Designing a minibinder against a bacterial rhodanese domain

The binder covers a patch of a bacterial rhodanese domain-containing protein where two strands lie between a helix and polar loops. It is an 82-residue minibinder, and its starting contacts come from its fourth helix.

Target sequence: MQSVSRNQTRQMMDEKNDLVVIEALSEESFNDFHLPNAVNVPLNDDFAEEIQQTIPDKETPVLVYCMDAECHASEKAGQKMEELGYANVFDYEAGKMDWKEAGLPISS

Starting binder sequence: DLLLKIFEEILDEKGVPEENKKIILDIGKKVKDKPPDKRYKFIEKEYKKYGGSKKEHVNFFMVNYNQALNRKKNLERKAAQQ

In silico complex, binder last:
């Protein structure tokens, strides 16, 4: 699993055809705001089942993020995805607060 | 429509059953004219017409639709550079 910066995240979102962006937080947090085109798969007991139904192809490049640098949900989600056989997992550790504070576009 | 053509190609690559593909493409035709910030809610509403929406169905739709958008954007970018 590879950690990525805000700028690397922007480049991946702009350049990778098949990139999937996953927010690993609650539905409430996702509905408040999220990165553009992100899909919500909360890190709970159903995560492994939901992520595999959401992304059946294990070769798909996946970027996972959560709230901020002190939130470890995206790291844990990424580790679970690697255990499930996902080959291309990226962790945006600085999270959506870093994205928002940088003035980048958000969705809700 | 290039977007819908790419979308169908992705669904075929993923092995989506024909009945499910028809539903997904029908929704895709309707959603392509929606602003990005309104797509998720619209797709949820459309899935309810087919017996209710599960989050996983909406998530699967969004993943494949976003991939189709990215492929179309990148094809157009490459064409503009030639």
């Amino acid at each position: 699993m590879q950690s990525v910066s805000r700028n690397q995240t922007r480049q991946m979102m702009d350049e990778k055809n098949d990139l999937v962006v996953i927010e690993a937080l609650s539905e409430e947090s996702f509905n408040d705001f999220h990165l553009p085109n992100a899909v919500n798969v909360p890190l709970n007991d159903d995560f492994a089942e939901e992520i595999q139904q959401t992304i059946p192809d294990k070769e798909t490049p996946v970027l996972v993020y959560c709230m901020d640098a002190e939130c470890h949900a995206s790291e844990k989600a990424g580790q679970k995805m690697e255990e499930l056989g996902y080959a291309n997992v990226f962790d945006y550790e600085a999270g959506k607060m870093d994205w928002k504070e940088a003035g980048l576009p958000i969705s809700s | 429509d290039l977007l819908l053509k790419i979308f169908e190609e992705i669904l075929d690559e993923k092995g989506v059953p024909e009945e499910n593909k028809k539903i997904i493409l029908d929704i895709g035709k309707k959603v392509k004219d929606k602003p990005p910030d309104k797509r998720y809610k619209f797709i949820e509403k459309e899935y309810k017409k087919y017996g209710g929406s599960k989050k996983e169905h909406v998530n699967f739709f969004m993943v494949n639709y976003n991939q189709a958008l990215n492929r179309k954007k990148n094809l157009e970018r490459k064409a503009a550079q030639q």

All structures and binding effects here are computed estimates, not measurements. Every replacement is in the binder, and each variant is built on and compared with the working design, the best so far.

1. Problem: Is the Val63 to Ile variant likely to gain or lose affinity? Solution: It is predicted to gain, and becomes the working design. From helix 4, valine touches the target's Val20, while isoleucine reaches Val39 too. The extra carbon probably fills out this hydrophobic patch. Elsewhere, binder Asp37, Arg39 and Lys55 gain polar contacts with target Ser108, Asn37 and Glu50, respectively.

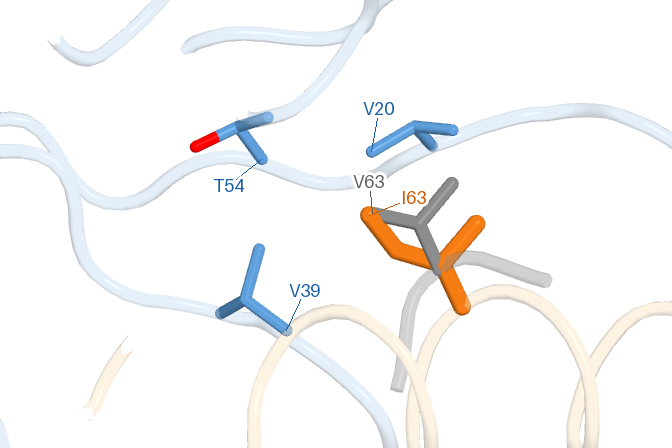
Val63 to Ile near target Val20, Val39 and Thr54, with the old side chain gray, the new one orange and target residues blue. Throughout, dashed lines are the polar contacts of just the one model drawn; the discussion ignores those that don't recur across predictions.

2. Problem: Does Asn66 to Asp improve on the working design? Solution: No, it is predicted to be a large step backward. Asn66, in helix 4, rests against and hydrogen-bonds to the target's Asn37. With aspartate, no reliable bound arrangement emerges. The shape is similar, so the lost hydrogen-bond donor or added negative charge may be responsible.

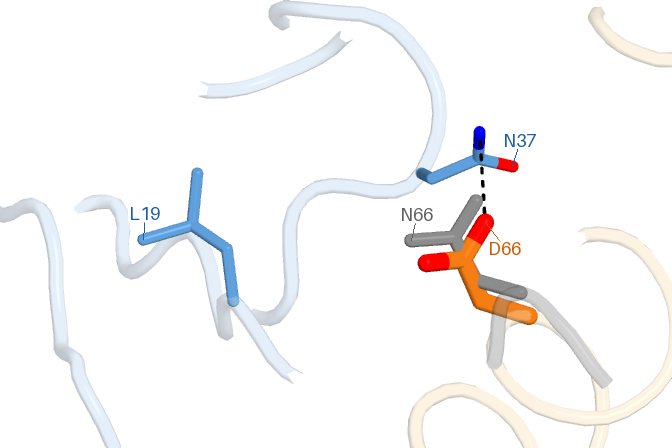
Asn66 to Asp beside target Leu19 and Asn37.

3. Problem: Do Tyr40 to Phe and Asn59 to Tyr together increase, decrease or preserve binding? Solution: Predicted binding decreases sharply. Tyr40, in helix 3, lies against the target's Phe30, and Asn59, in helix 4, against Val39. The variant cannot be placed with confidence. A bulky ring at 59 could crowd the strand, but the missing hydroxyl at 40 could also matter.

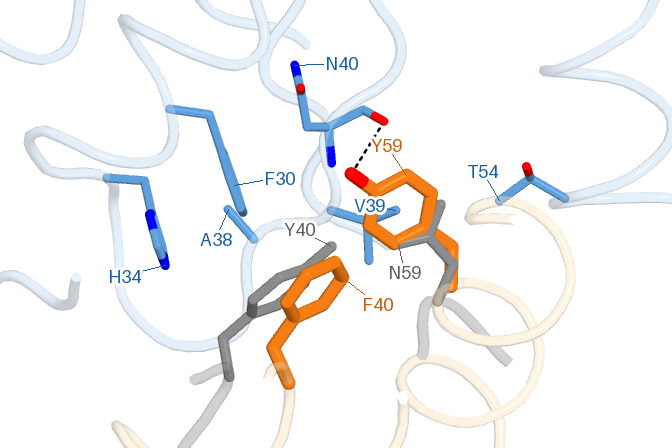
Tyr40 to Phe and Asn59 to Tyr near target Phe30, His34, Val39 and Asn40.

4. Problem: What is the best estimate for Met62 to Lys combined with Ile63 to Val? Solution: Binding weakens, by this estimate. In helix 4, Met62 touches the target's Asn37 and Val39. Lysine keeps Val39 and hydrogen-bonds to the Ala38 backbone, but leaves Asn37. Valine at 63 gives up Val39, undoing the earlier replacement, so lysine's own effect is unclear.

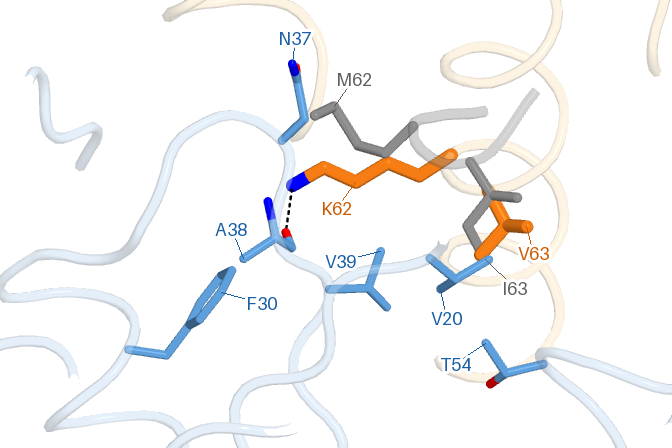
Met62 to Lys and Ile63 to Val near target Val20, Asn37, Ala38 and Val39.

5. Problem: True or false, the Ile63 to Leu variant and the working design bind about equally? Solution: False; the variant is predicted to bind far worse. Isoleucine sits on the target's Val20 and Val39, whereas leucine yields no dependable model of the complex. The two are equal in size, which suggests that branching next to the backbone suits this patch.

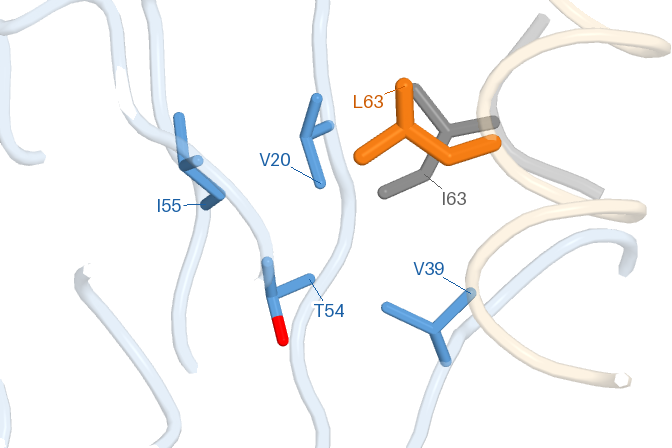
Ile63 to Leu among target Val20, Val39, Thr54 and Ile55.

6. Problem: Is affinity likely to rise or fall with Pro36 to Ile? Solution: It is expected to fall steeply. This loop proline only grazes the target's Ser107. Isoleucine touches the target's own Pro36 and makes a backbone hydrogen bond to Ser107. These added contacts do not explain the loss; perhaps proline's rigidity holds the binder loop in shape.

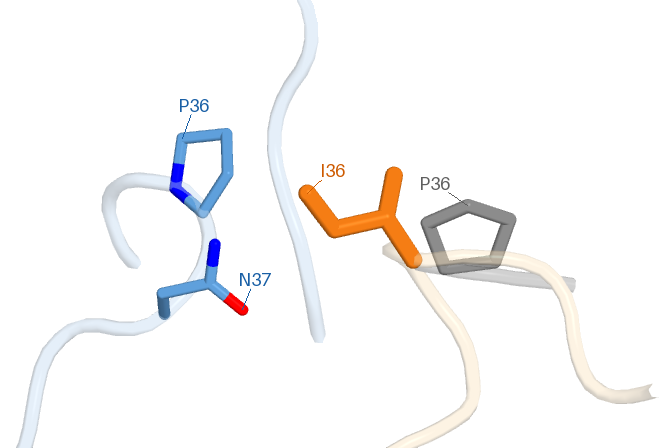
Pro36 to Ile beside target Pro36 and Asn37.

7. Problem: Is a variant with Asn59 to Ala, Ile63 to Leu and Asn70 to Glu an improvement? Solution: No, predicted binding is far worse. The original helix 4 residues meet the target's Val39, Val20 and Asn17, with Asn70 hydrogen-bonding to the Asn17 backbone. The variant finds no convincing placement. Leu63 does that alone, so the other replacements cannot be judged.

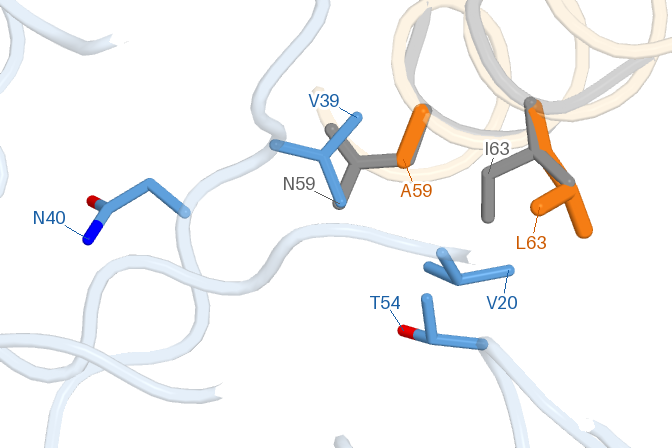
Ile63 to Leu and Asn59 to Ala, laid onto the earlier design's pose, near target Val20, Val39, Asn40 and Thr54.

8. Problem: How should the effect of Ile63 to Ala be classified? Solution: As a large predicted decrease in binding. Alanine still touches the target's Val20 but loses Val39, probably leaving the patch underfilled. Binder Tyr40 also loses target Phe30, and binder Glu56 comes close to the like-charged target Glu50.

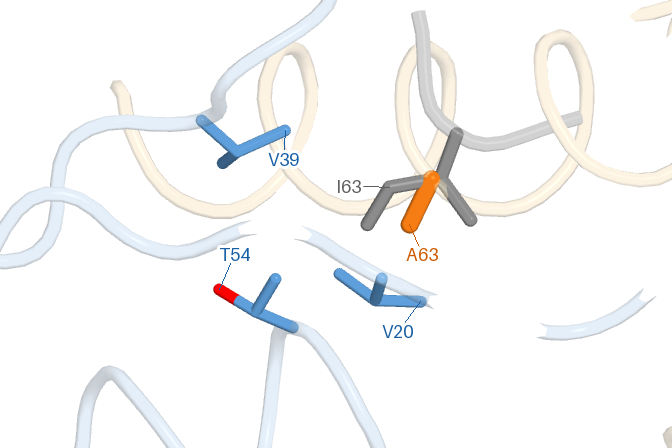
Ile63 to Ala near target Val20, Val39 and Thr54.

9. Problem: Do Ile10 to Val, Glu44 to Arg and Lys73 to Arg together strengthen, weaken or preserve binding? Solution: They are estimated to strengthen it, and all are carried forward. Position 10, in helix 1, has no lasting target contact either way. In helix 3, Glu44 sits near the target's like-charged Glu27, while arginine brushes Glu27 and Asn31. In helix 4, Lys73 forms a salt bridge with target Asp14, while arginine lies against it and hydrogen-bonds to the Met13 and Asp14 backbone. Relieved repulsion and new hydrogen bonds may both help, but neither is isolated.

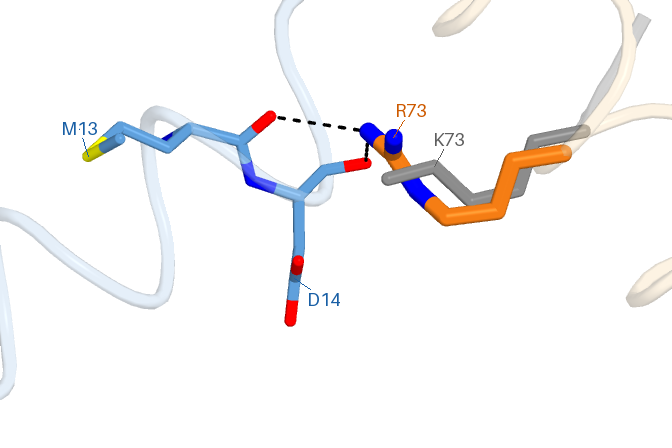
Lys73 to Arg beside target Met13 and Asp14.

10. Problem: Is it true that Asp37 to Thr with Arg44 to Ser leaves binding about equal? Solution: No, the variant is predicted to bind worse. In the loop, threonine keeps aspartate's backbone hydrogen bond to the target's Ser108 and adds contact with Ile106. Serine loses arginine's light touch on Glu27 and Asn31. Binder Lys38 and Arg39 also lose hydrogen bonds to the target. Either replacement could be responsible.

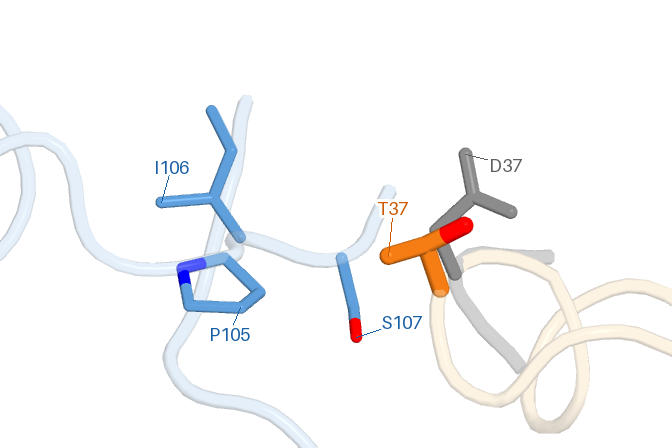
Asp37 to Thr beside target Pro105, Ile106 and Ser107.

11. Problem: Is the Gln67 to Ile variant likely to gain or lose affinity? Solution: Likely neither; predicted affinity holds, and the working design keeps glutamine. Gln67, in helix 4, leans on the target's Asp18, while isoleucine only skims Asn17 and Asp18. This loop contact seems to contribute little.

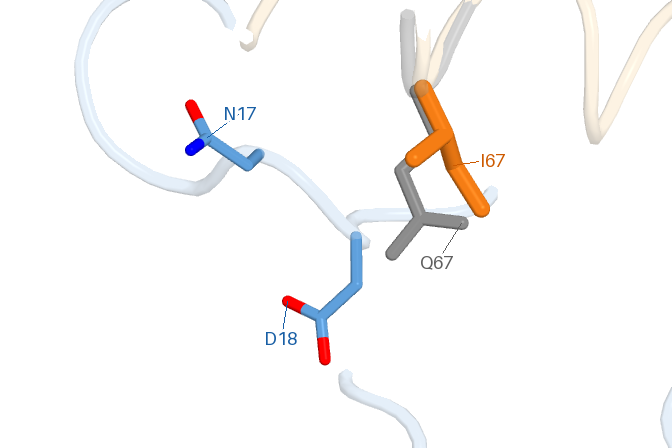
Gln67 to Ile beside target Asn17 and Asp18.

12. Problem: Do Asp37 to Trp, Tyr40 to Phe and Asn59 to Tyr improve the working design? Solution: No, they are a large predicted setback. The original residues contact the target's Ser108, its Phe30 and His34, and its Val39, respectively. The variant has no trustworthy bound position. The replacements at 40 and 59 already have this effect as a pair, so tryptophan's role is unknown.

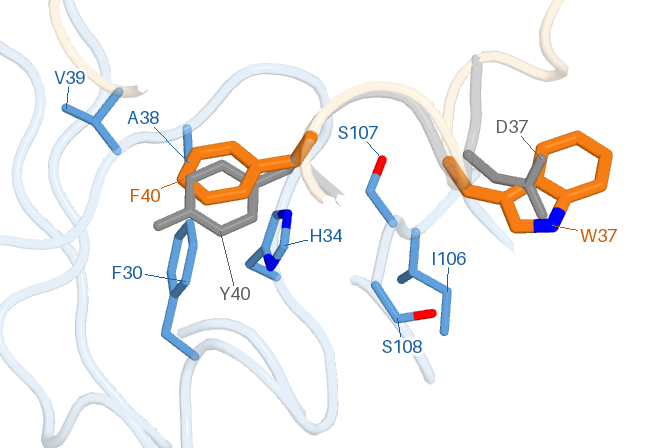
Asp37 to Trp and Tyr40 to Phe, laid onto the earlier design's pose, near target Phe30, His34 and Ser108.

13. Problem: Is binding increased, decreased or unchanged by Tyr40 to Glu? Solution: Decreased, in the prediction. Tyrosine lies against the target's Phe30 and His34, and glutamate trades this for a hydrogen bond to His34. Binder residues 37 to 39 also lose hydrogen bonds to the target, suggesting that the ring steadies this stretch.

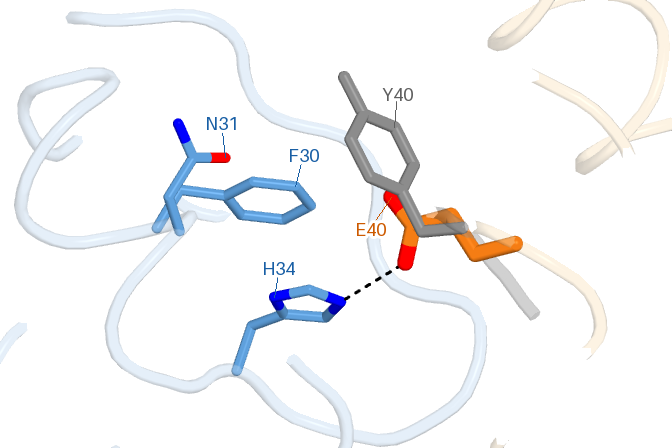
Tyr40 to Glu near target Phe30, Asn31 and His34.

14. Problem: What is the best estimate for Arg39 to Leu with Leu75 to Ala? Solution: Estimated binding strengthens, and this becomes the working design. Arg39, in helix 3, hydrogen-bonds to the target's Asn37, which leucine scarcely reaches. Position 75, in helix 4, makes no consistent target contact before or after. The contacts do not explain the gain, and neither replacement can take sole credit.

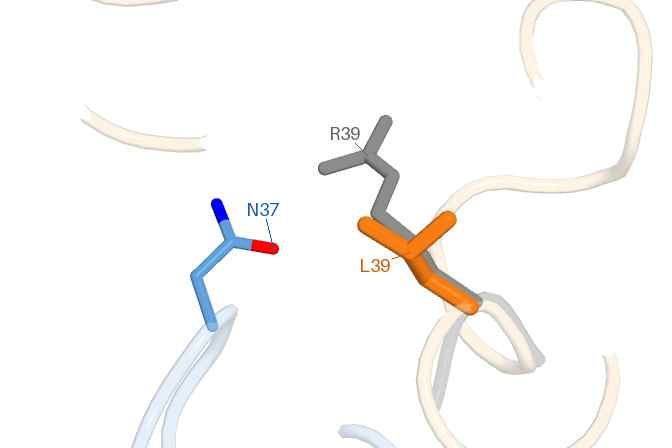
Arg39 to Leu beside target Asn37.

15. Problem: True or false, Glu56 to Val, Gln67 to Ile and Leu69 to Lys leave binding about equal? Solution: False; predicted binding is far worse. Along helix 4, Val56 loses a faint contact with the target's Gln53, Ile67 stays against Asp18, and Lys69 hydrogen-bonds to Asn37, which leucine only grazes. Binder Arg73 loses its bond to target Met13. Ile67 alone is neutral in an earlier design, so suspicion falls on the other replacements or the combination.

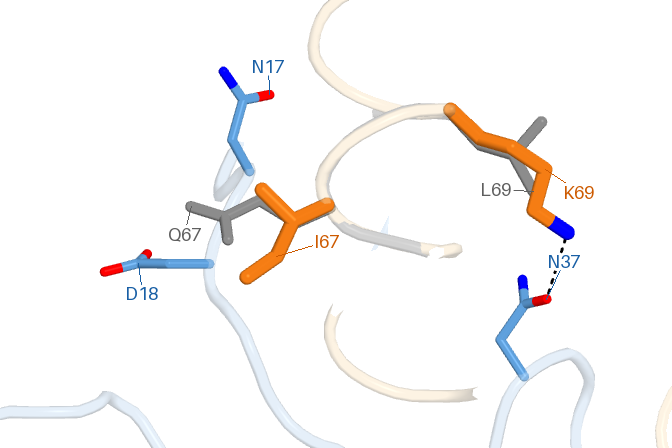
Gln67 to Ile and Leu69 to Lys near target Asn17, Asp18 and Asn37.

16. Problem: Is Tyr40 to Glu likely to gain or lose affinity in the current working design? Solution: It is predicted to lose a great deal. Glutamate hardly touches the target's Phe30, on which tyrosine rests. Binder Asp37 and Lys41 lose target Ser108, and binder Met62 loses target Asn37. A flexible, charged side chain seems a poor substitute for ring-to-ring contact.

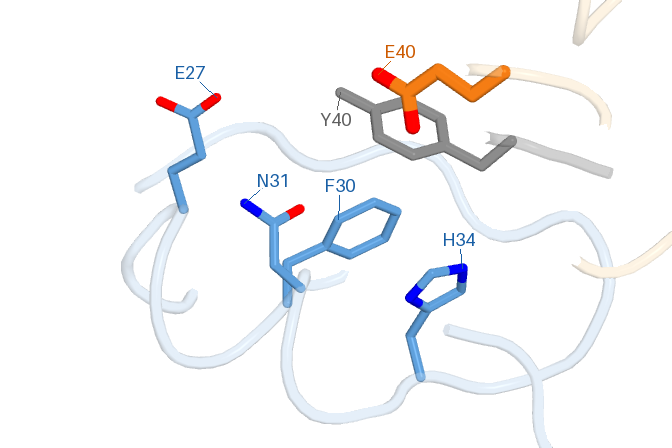
Tyr40 to Glu near target Glu27, Phe30, Asn31 and His34.

17. Problem: Is Tyr40 to Glu with Leu69 to Lys an improvement? Solution: No, it is a large predicted step backward. Glu40 leaves the target's Phe30 for a hydrogen bond to His34, while Lys69, like leucine, only brushes Asn37. Binder Asp37, Lys38 and Lys41 all lose target Ser108. Glu40 alone could account for the drop, and lysine does not rescue it.

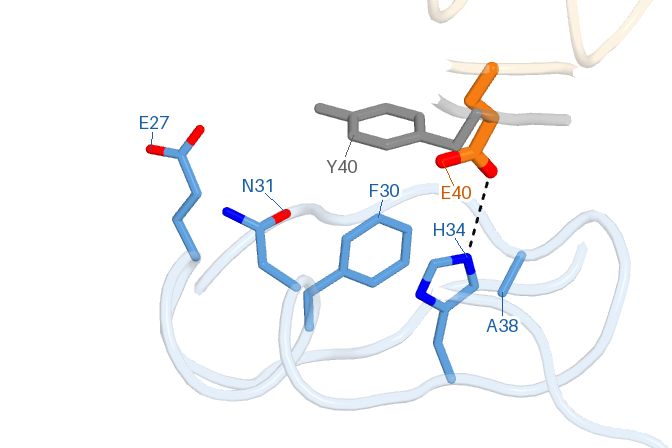
Tyr40 to Glu near target Phe30, His34 and Ala38.

The best design overall is variant 14, predicted to bind far better than the start, with a confidently modelled interface. It carries Ile10 to Val, Arg39 to Leu, Glu44 to Arg, Val63 to Ile, Lys73 to Arg and Leu75 to Ala.

Final binder sequence: DLLLKIFEEVLDEKGVPEENKKIILDIGKKVKDKPPDKLYKFIRKEYKKYGGSKKEHVNFFMINYNQALNRKRNAERKAAQQ

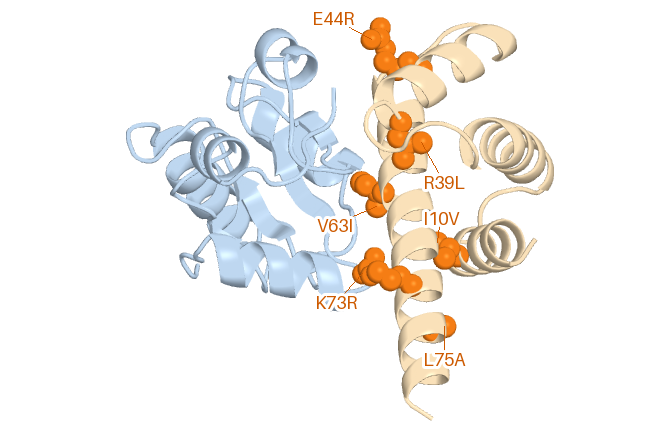
The final complex, with the target pale blue, the binder pale orange and side chains that differ from the start as orange spheres.

The predictions favor isoleucine at binder position 63, covering the target's Val20, Val39 and Thr54, with Asn59 and Met62 alongside. They favor a neutral amide at 66 for target Asn37, tyrosine at 40 against target Phe30, and proline at 36, leading into the loop that holds target Ser108.

Polar side chains complete the modelled interface: binder Lys55 pairs with target Glu50, Asn70 and Asn74 bond to target Asn17, and Arg73 and Arg77 pair with target Asp14. Arginines at 44 and 73 are favored only as part of a combined change, and position 67 tolerates isoleucine alone.

The predictions argue against leucine or smaller side chains at 63, negative charge at 40 or 66, isoleucine at 36, and Phe40 combined with Tyr59. On this surface, a new hydrogen bond does not appear to repay lost hydrophobic or aromatic packing.